# Nanobody design against a Pontibacter STAS/SEC14 domain-containing protein

The target is a STAS/SEC14 domain-containing protein from Pontibacter, possibly a single domain of it: MKLHSDGLCELEYDAATDILTARWLQSKTSTLAELSYTMQVLLDTIRNYDIKRLLIDAHEDVEGVSDVEYVDLNVEFAKKLVQTRLQKIARLGNPNHNRENFIEALAEDLLAQPTTLVAFQNFTDERSAIQWLLHD

The starting nanobody, numbered sequentially along its chain, is: QVQLVQSGGGLVQAGGSLRLSCAASVRLTNILRIGWYRQAPGKQRELVADIGLLGSTKYADSGKGRFTISRDNAKNTVYLQMNRLKPEDTAVYYCHAKLVFRTGEEAWGQGTQVTVSS

Computed backbone of the complex, before any changes:
Amino acid sequence: MKLHSDGLCELEYDAATDILTARWLQSKTSTLAELSYTMQVLLDTIRNYDIKRLLIDAHEDVEGVSDVEYVDLNVEFAKKLVQTRLQKIARLGNPNHNRENFIEALAEDLLAQPTTLVAFQNFTDERSAIQWLLHD
Amino acid sequence: QVQLVQSGGGLVQAGGSLRLSCAASVRLTNILRIGWYRQAPGKQRELVADIGLLGSTKYADSGKGRFTISRDNAKNTVYLQMNRLKPEDTAVYYCHAKLVFRTGEEAWGQGTQVTVSS
């Protein structure tokens, strides 16, 4: 069931698996404001539907924001994610070492906090990510 | 490139306190982890404490319970509060940062002497 589509991200919920999939689409013209709005819609969807399993498909690069803007967006997003009832987050990454190293460090920092109950893992293969999300 | 400017340090009697400061030339959100190492004469440089993007902290056992690291994002500054200092804490203290987008890139502060007299 498609819950949102705005040309930057598609949100799809699969009731059979209880997985919300957030697919970031390639866009060369996105702005910081548009990305911030779409990330807020994702957070609101997670809260409103009490999502427990999230797949983030981020294999396409976000080309419309600087590295500084990318960091700010993801730090704020991570802080808000720990305030939801998410249990597992799987991410399909991009081989861009600069931004991938940041995401890995951010996740490590998030998971080191004693109040963090969510599990996170980065993947390069969607089937492996779904299998991990479904494994109790 | 990234500059780390240290302040604080000096001479203090055992049992005293000092607060070290490190101001970064970039926003702290551009830094994966920032904190302090120290080096006593004849010893290897060792981690004292650092703090991550989301505020997770790591402390070396030697200062655990006596030292507190904190950050002020508005001032691009991190602080190391050192309480109940011992002569064994005498060393040069270096601010250290590992950067977000340059694999392996690190920045070091100029160093500040901390001397704890008995």

All structures and effects on binding were predicted by computer, not measured.

1. The binder swaps Thr29Asn/Asn30Ser/Ser56Ala were predicted to improve binding and became the running best. In CDR1, Thr29 had only grazed the target, whereas Asn29 packed on its Val71 and hydrogen-bonded to its Asp72. Ser30 made no lasting contact. In CDR2, Ala56 gave up serine's side-chain hydrogen bond to the target's Asp109 but kept the backbone one. That aspartate also gained a salt bridge from binder Arg33 and traded a backbone bond from Leu53 for one from Gly55, which may have made the hydroxyl dispensable.

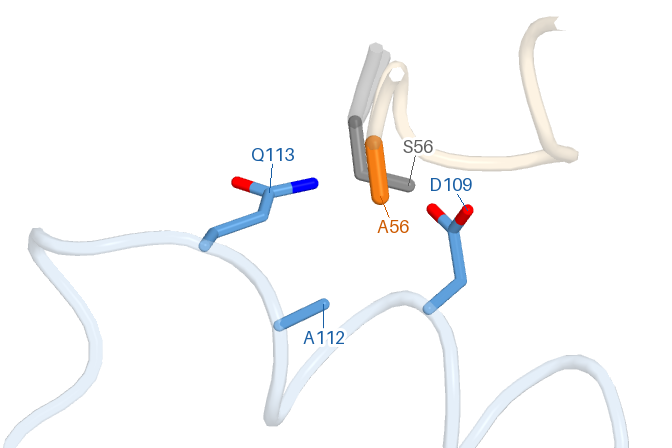
Ser56Ala near the target's Asp109, Ala112 and Gln113, with the old side chain gray, the new one orange and target residues blue. Dashes in these pictures mark polar contacts in a single prediction; only those that persist from model to model count as bonds in the text.

2. With Leu32Ala/Leu53Ile/Arg102Asp, computed binding went up, and all three swaps were kept. Shrinking CDR1's Leu32 removed its packing on the target's Phe102 and most of its contact with Ala105. Ile53 in CDR2 picked up Ala105 while still covering the target's Phe102 and Leu106, so one branched side chain perhaps served this hydrophobic patch well enough. Asp102 in CDR3 only brushed the target, and binder Asn29 lost its hydrogen bond.

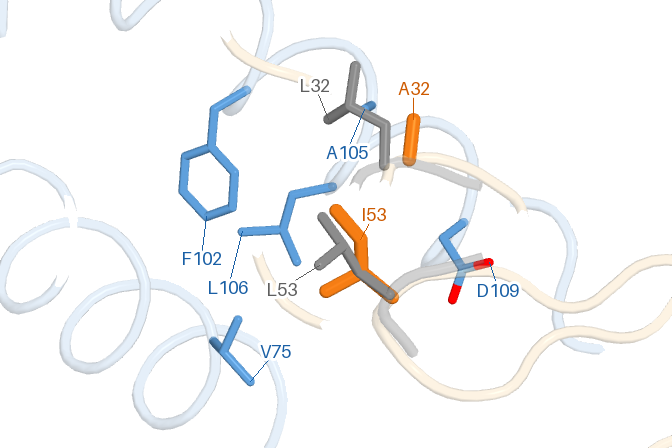
Leu53Ile and Leu32Ala with the target's Val75, Phe102, Ala105, Leu106 and Asp109.

3. Lys98Arg/Thr103Pro, both in CDR3, had a positive predicted effect and joined the running best. Pro103 packed on the target's Asn101, which threonine had only skimmed, and its ring may also have stiffened the loop. Lys98 had made no stable contact, while Arg98 came just within reach of the target's Glu108, without a salt bridge.

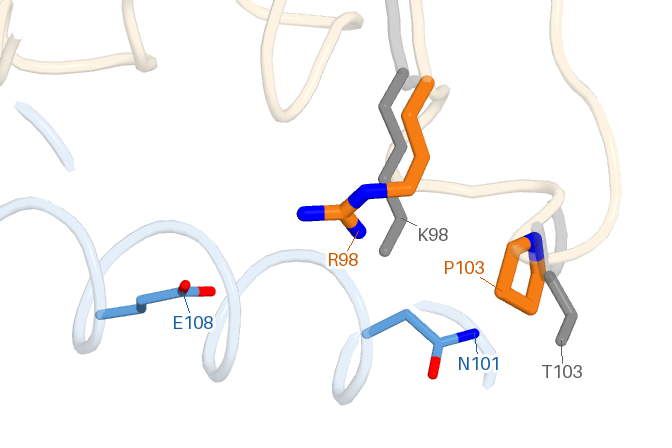
Thr103Pro and Lys98Arg with the target's Asn101 and Glu108.

4. Leu54Thr/Phe101Met was predicted to impair binding and was dropped. Leu54 in CDR2 had lain against the target's Lys79, Leu106, Asp109 and Leu110. Threonine added hydrogen bonds to Asp109 and Gln113 but no longer packed on Leu106 or Asp109. In CDR3, methionine lost the contact that Phe101 had made with the target's Val71. The new polar bonds apparently did not repay the lost packing.

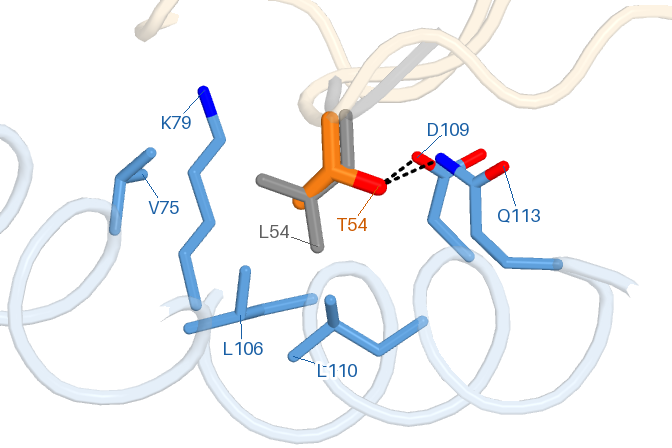
Leu54Thr among the target's Lys79, Leu106, Asp109, Leu110 and Gln113.

5. Computed binding fell sharply with Arg27Asn/Val100Ile/Pro103Leu, so the running best stood. Arg27 in CDR1 had packed on the target's Val68 and formed a salt bridge with Asp72, which the short, neutral asparagine hardly reached. Ile100 added the target's Asn101 to its contact with Phe102, and Leu103 moved from Asn101 to His97. Losing the charge pair was a plausible cause, though the CDR3 swaps could have contributed.

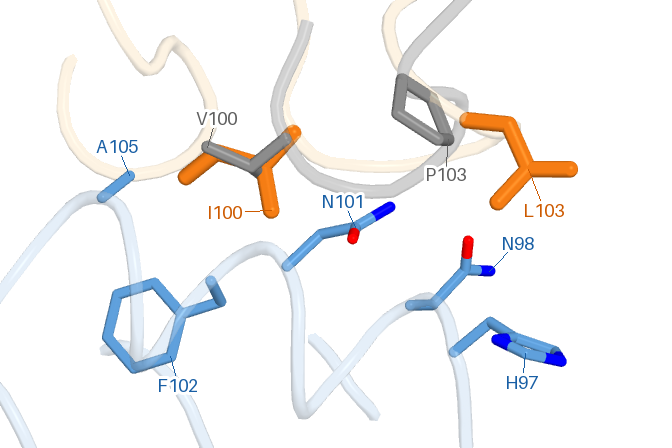
Val100Ile and Pro103Leu near the target's His97, Asn101 and Phe102.

6. For Arg27Phe/Leu54Asn/Gly55Ser, the predicted effect was strongly negative, and the variant was discarded. It could not be placed reliably on the target, leaving only the old contacts to reason from. Phenylalanine could not replace Arg27's salt bridge to the target's Asp72, and asparagine put a polar group where Leu54 had met the target's leucines. Serine may also have restricted the backbone through which Gly55 had bonded to the target's Asp109.

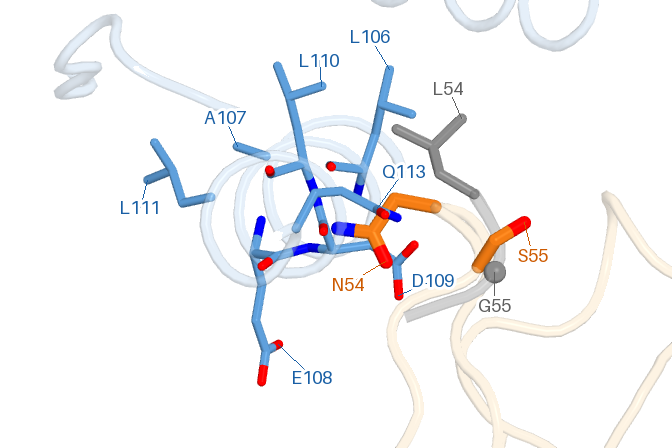
Leu54Asn and Gly55Ser, overlaid on the earlier design's pose, near the target's Leu106, Asp109, Leu110 and Gln113.

7. Arg27Tyr/Ala56Asp/Val100Met was predicted to impair binding severely and was not kept. No dependable pose emerged. Tyrosine removed the positive charge facing the target's Asp72, while Asp56 brought a negative one to a position that had touched the target's Asp109, where repulsion would be expected. Methionine also lengthened the side chain resting on the target's Phe102.

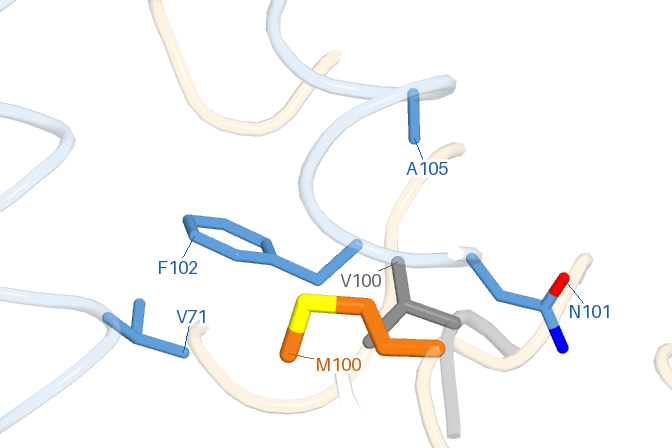
Val100Met with the target's Val71, Asn101, Phe102 and Ala105.

8. Ile53Val/Leu54Ala/Phe101Met sent computed binding far down and was set aside. The binder's placement was again uncertain. Together, the original side chains had covered the target's Val71, Phe102, Leu106 and Leu110. Shortening both CDR2 residues while removing the CDR3 ring probably left too little hydrophobic surface to hold the two proteins together.

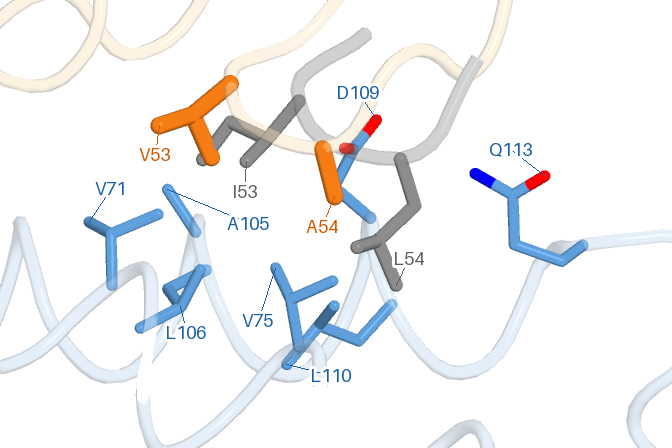
Leu54Ala and Ile53Val near the target's Val75, Ala105, Leu106, Asp109 and Leu110.

9. Lys58Arg/Gly104Ser was predicted to improve binding and became the running best. Neither position, in CDR2 and CDR3 respectively, made steady contact with the target before or after, so their own contacts did not explain the gain. Binder Ile53 acquired a backbone hydrogen bond to the target's Asp109, suggesting an indirect adjustment of the loop. In this design's model, Asn29 was also bonded to the target's Asp72 again.

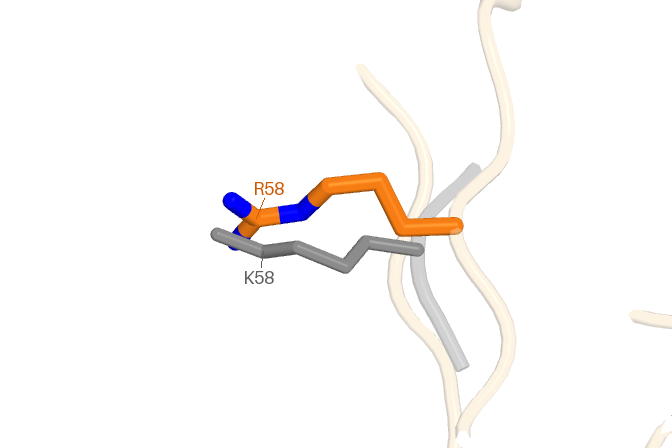
Lys58Arg, with no target residue close enough to be drawn.

10. Asn29Val/Ile53Leu/Ala56Gly had a large negative predicted effect, leaving the running best unchanged. Valine could not make Asn29's hydrogen bond to the target's Asp72. Leu53 touched the target's Ala105 but lost isoleucine's packing on Val75 and Asp109, along with the backbone bond to Asp109. Gly56 kept its own backbone bond but, lacking a methyl group, no longer packed on the target's Asp109 and Ala112. These modest losses may have added up.

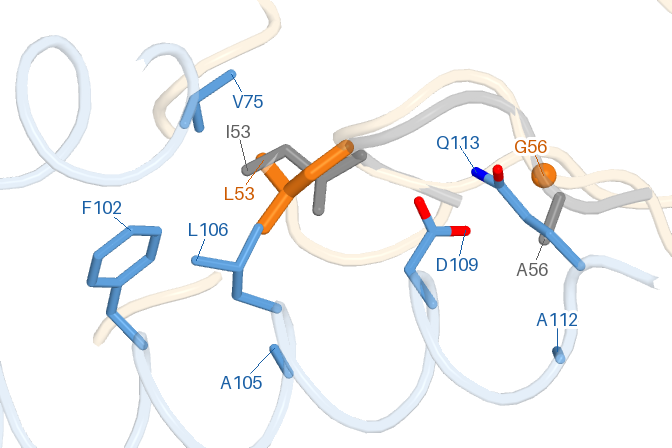
Ile53Leu and Ala56Gly with the target's Val75, Phe102, Leu106, Asp109 and Ala112.

11. With Gly52Asn/Ala56Lys/Val100Arg, computed binding dropped steeply, and the swaps were rejected. The model gave no trustworthy pose. Gly52 and Ala56 had sat beside the target's Asp109, and Val100 had packed on its Phe102 with a hydrogen bond between their backbones. Although lysine might seem a natural partner for aspartate, every swap added bulk, and crowding may have outweighed any attraction.

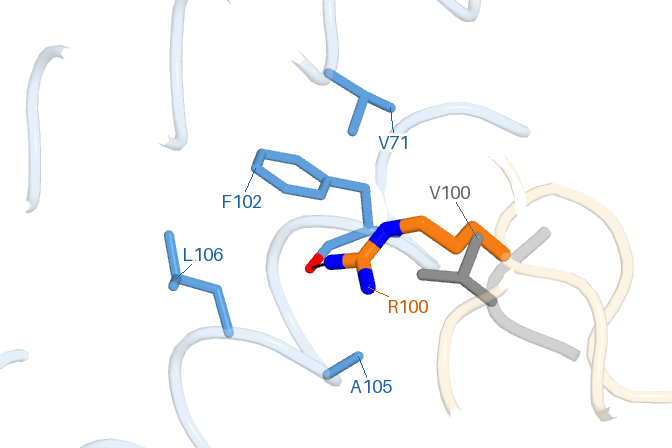
Val100Arg near the target's Val71, Phe102, Ala105 and Leu106.

12. Leu54Phe/Phe101Asp was predicted to impair binding greatly and went no further. Phe54 kept leucine's contacts and added packing on the target's Ala78 and Gln113. Asp101, however, lost the ring's packing on the target's Asp67, Val71, Asn98 and Phe102, and neighboring Val100 lost its backbone bond. A carboxylate seemed poorly suited to this partly hydrophobic site beside an acidic residue, although Phe54 may have shared the blame.

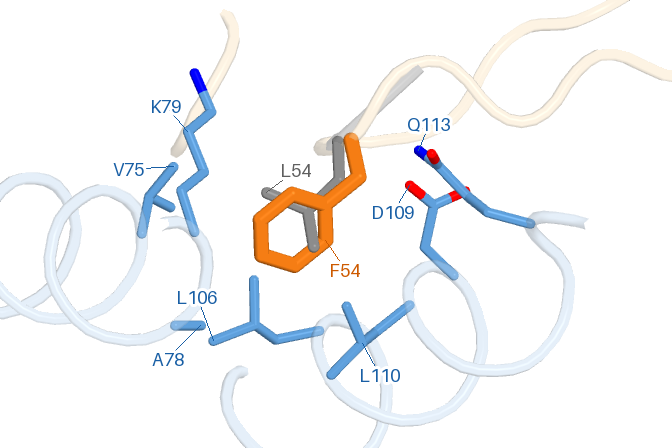
Leu54Phe among the target's Ala78, Lys79, Leu106, Asp109, Leu110 and Gln113.

13. Leu99Ser/Val100Ala left computed binding essentially unchanged, and the running best was retained. Position 99 in CDR3 had no persistent target contact in either form. Ala100 preserved both the packing and the backbone bond with the target's Phe102, suggesting that a small side chain sufficed there. Elsewhere, binder Asn29 lost its hydrogen bond and Ile53 shifted from the target's Val75 and Asp109 toward Ala105, with no evident net cost.

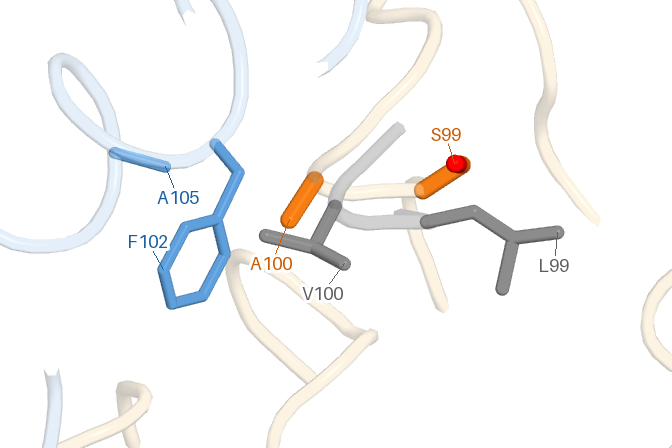
Val100Ala and Leu99Ser with the target's Phe102 and Ala105.

14. The predicted effect of Ile53Lys/Val100Asp was heavily negative, and neither swap was kept. Lys53 still reached the target's Val75 and Phe102 but stopped packing on Leu106 and Asp109. Asp100 retained valine's contacts with the target's Phe102, while binder Asn29 and Gly55 lost their hydrogen bonds. Both swaps placed a charge against hydrophobic surface, where shedding water is probably costly even when contacts survive.

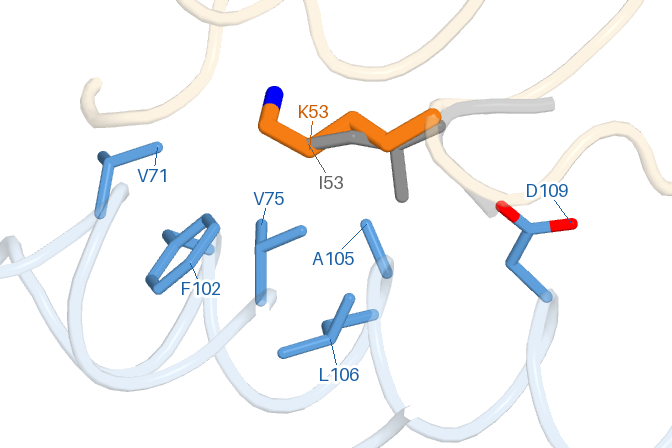
Ile53Lys near the target's Val75, Phe102, Leu106 and Asp109.

15. Computed binding went down markedly for Leu54Pro/Phe101Tyr, which was abandoned. Its position on the target remained unresolved. Leu54 had made backbone hydrogen bonds to the target's Asp109 and Gln113, and proline, which lacks an amide hydrogen and constrains the chain, may have disrupted them. Any effect of tyrosine's added hydroxyl could not be separated from this.

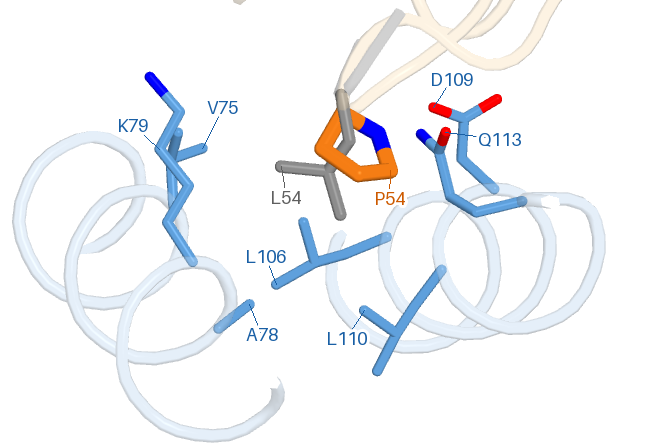
Leu54Pro, overlaid on the earlier design's pose, near the target's Lys79, Leu106, Asp109, Leu110 and Gln113.

16. Arg33Ser/Phe101Leu was predicted to impair binding substantially, so the running best stayed. Serine in CDR1 gave up the salt bridge to the target's Asp109, and binder Ile53 lost its backbone bond to the same residue. Leu101 still packed on the target's Asp67 but not on Val71 or Phe102, and its backbone bond moved from Asn101 to Asn98. Two separate anchors thus seemed to weaken at once.

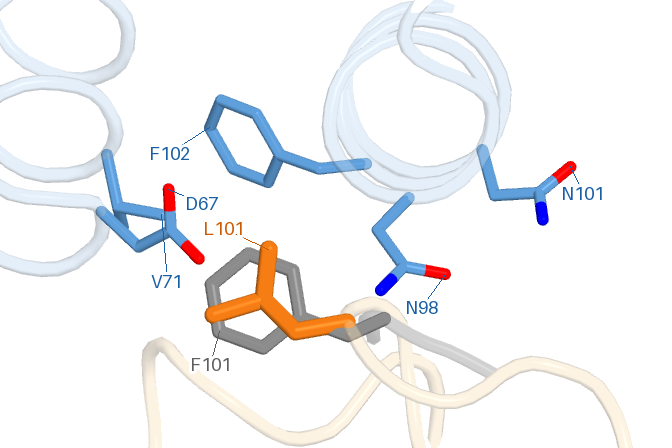
Phe101Leu with the target's Asp67, Val71, Asn98, Asn101 and Phe102.

17. Gly52Leu/Leu54Phe/Asp102Ser had a strongly negative predicted effect and was not carried forward. No convincing pose was found. Phe54 had been accommodated in trial 12, and binder Asp102 had made only glancing contact with the target's Asn101. Suspicion therefore fell on Leu52, which, like asparagine in trial 11, may have crowded the loop around the target's Asp109.

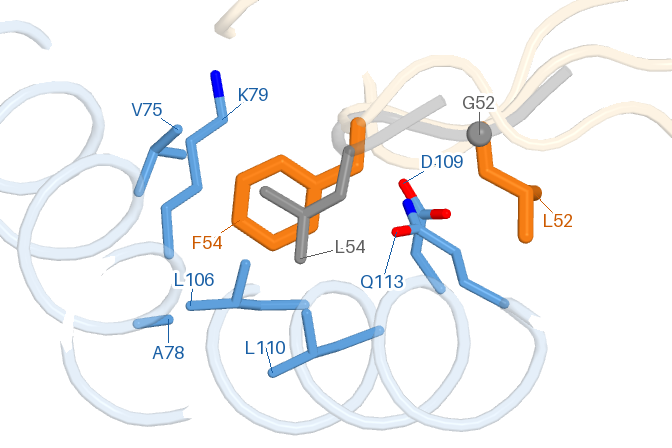
Leu54Phe and Gly52Leu near the target's Lys79, Leu106, Asp109 and Leu110.

18. With Ile53Trp/Asp102Asn, computed binding went down a long way, and the running best held. Trp53 covered the target's Val75, Phe102, Ala105 and Leu106 and kept the backbone bond to Asp109, while binder Asn102 made no lasting contact. Meanwhile, CDR3 lost the backbone bonds of Val100 and Phe101 and the packing of Pro103. The bulky indole may have pushed that loop out of place, although the swap within CDR3 could also have done so.

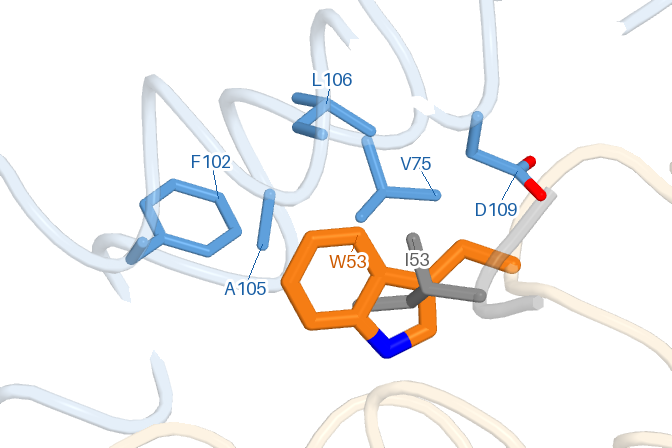
Ile53Trp with the target's Val75, Phe102, Ala105, Leu106 and Asp109.

The best design overall came from trial 9 and combined the swaps of trials 1, 2, 3 and 9. It was predicted to bind far better than the starting nanobody, with a confidently modelled interface: QVQLVQSGGGLVQAGGSLRLSCAASVRLNSIARIGWYRQAPGKQRELVADIGILGATRYADSGKGRFTISRDNAKNTVYLQMNRLKPEDTAVYYCHARLVFDPSEEAWGQGTQVTVSS

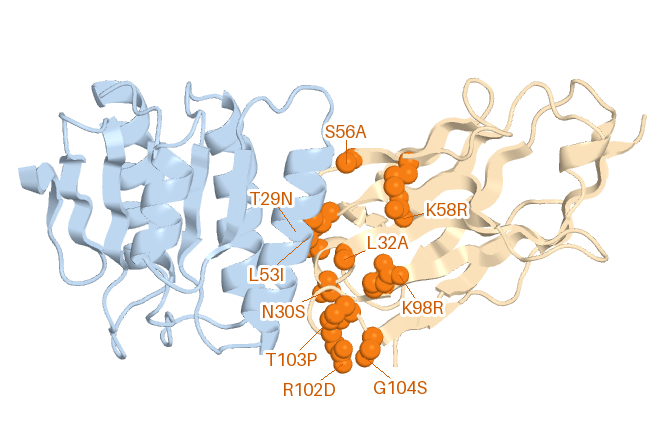
The whole final complex, with the target pale blue, the binder pale orange and side chains that differ from the start as orange spheres.

The predictions favored a binder that paired with two acidic residues on the target's helices and covered the hydrophobic surface between them. The target's Asp72 took a salt bridge from binder Arg27 and, less consistently, a hydrogen bond from Asn29. Its Asp109 took a salt bridge from Arg33 and backbone hydrogen bonds from binder positions 53 to 56, with glycine at 52 and 55 and alanine at 56 keeping that loop compact.

For packing, the predictions favored medium-sized aliphatic side chains in CDR2: Ile53 against the target's Val75, Phe102 and Leu106, and Leu54 against its Lys79, Leu106 and Leu110. In CDR3, they favored valine or alanine at 100 beside the target's Phe102, phenylalanine at 101 spanning its Val71 and Phe102, and proline at 103 against its Asn101.

The changes to avoid, by these predictions, were removing Arg27 or Arg33, placing charges at binder positions 53, 100 or 101, enlarging 52, 53 or 56, and replacing Leu54 or Phe101. Because every trial combined swaps, these preferences remained inferences rather than isolated effects of single residues.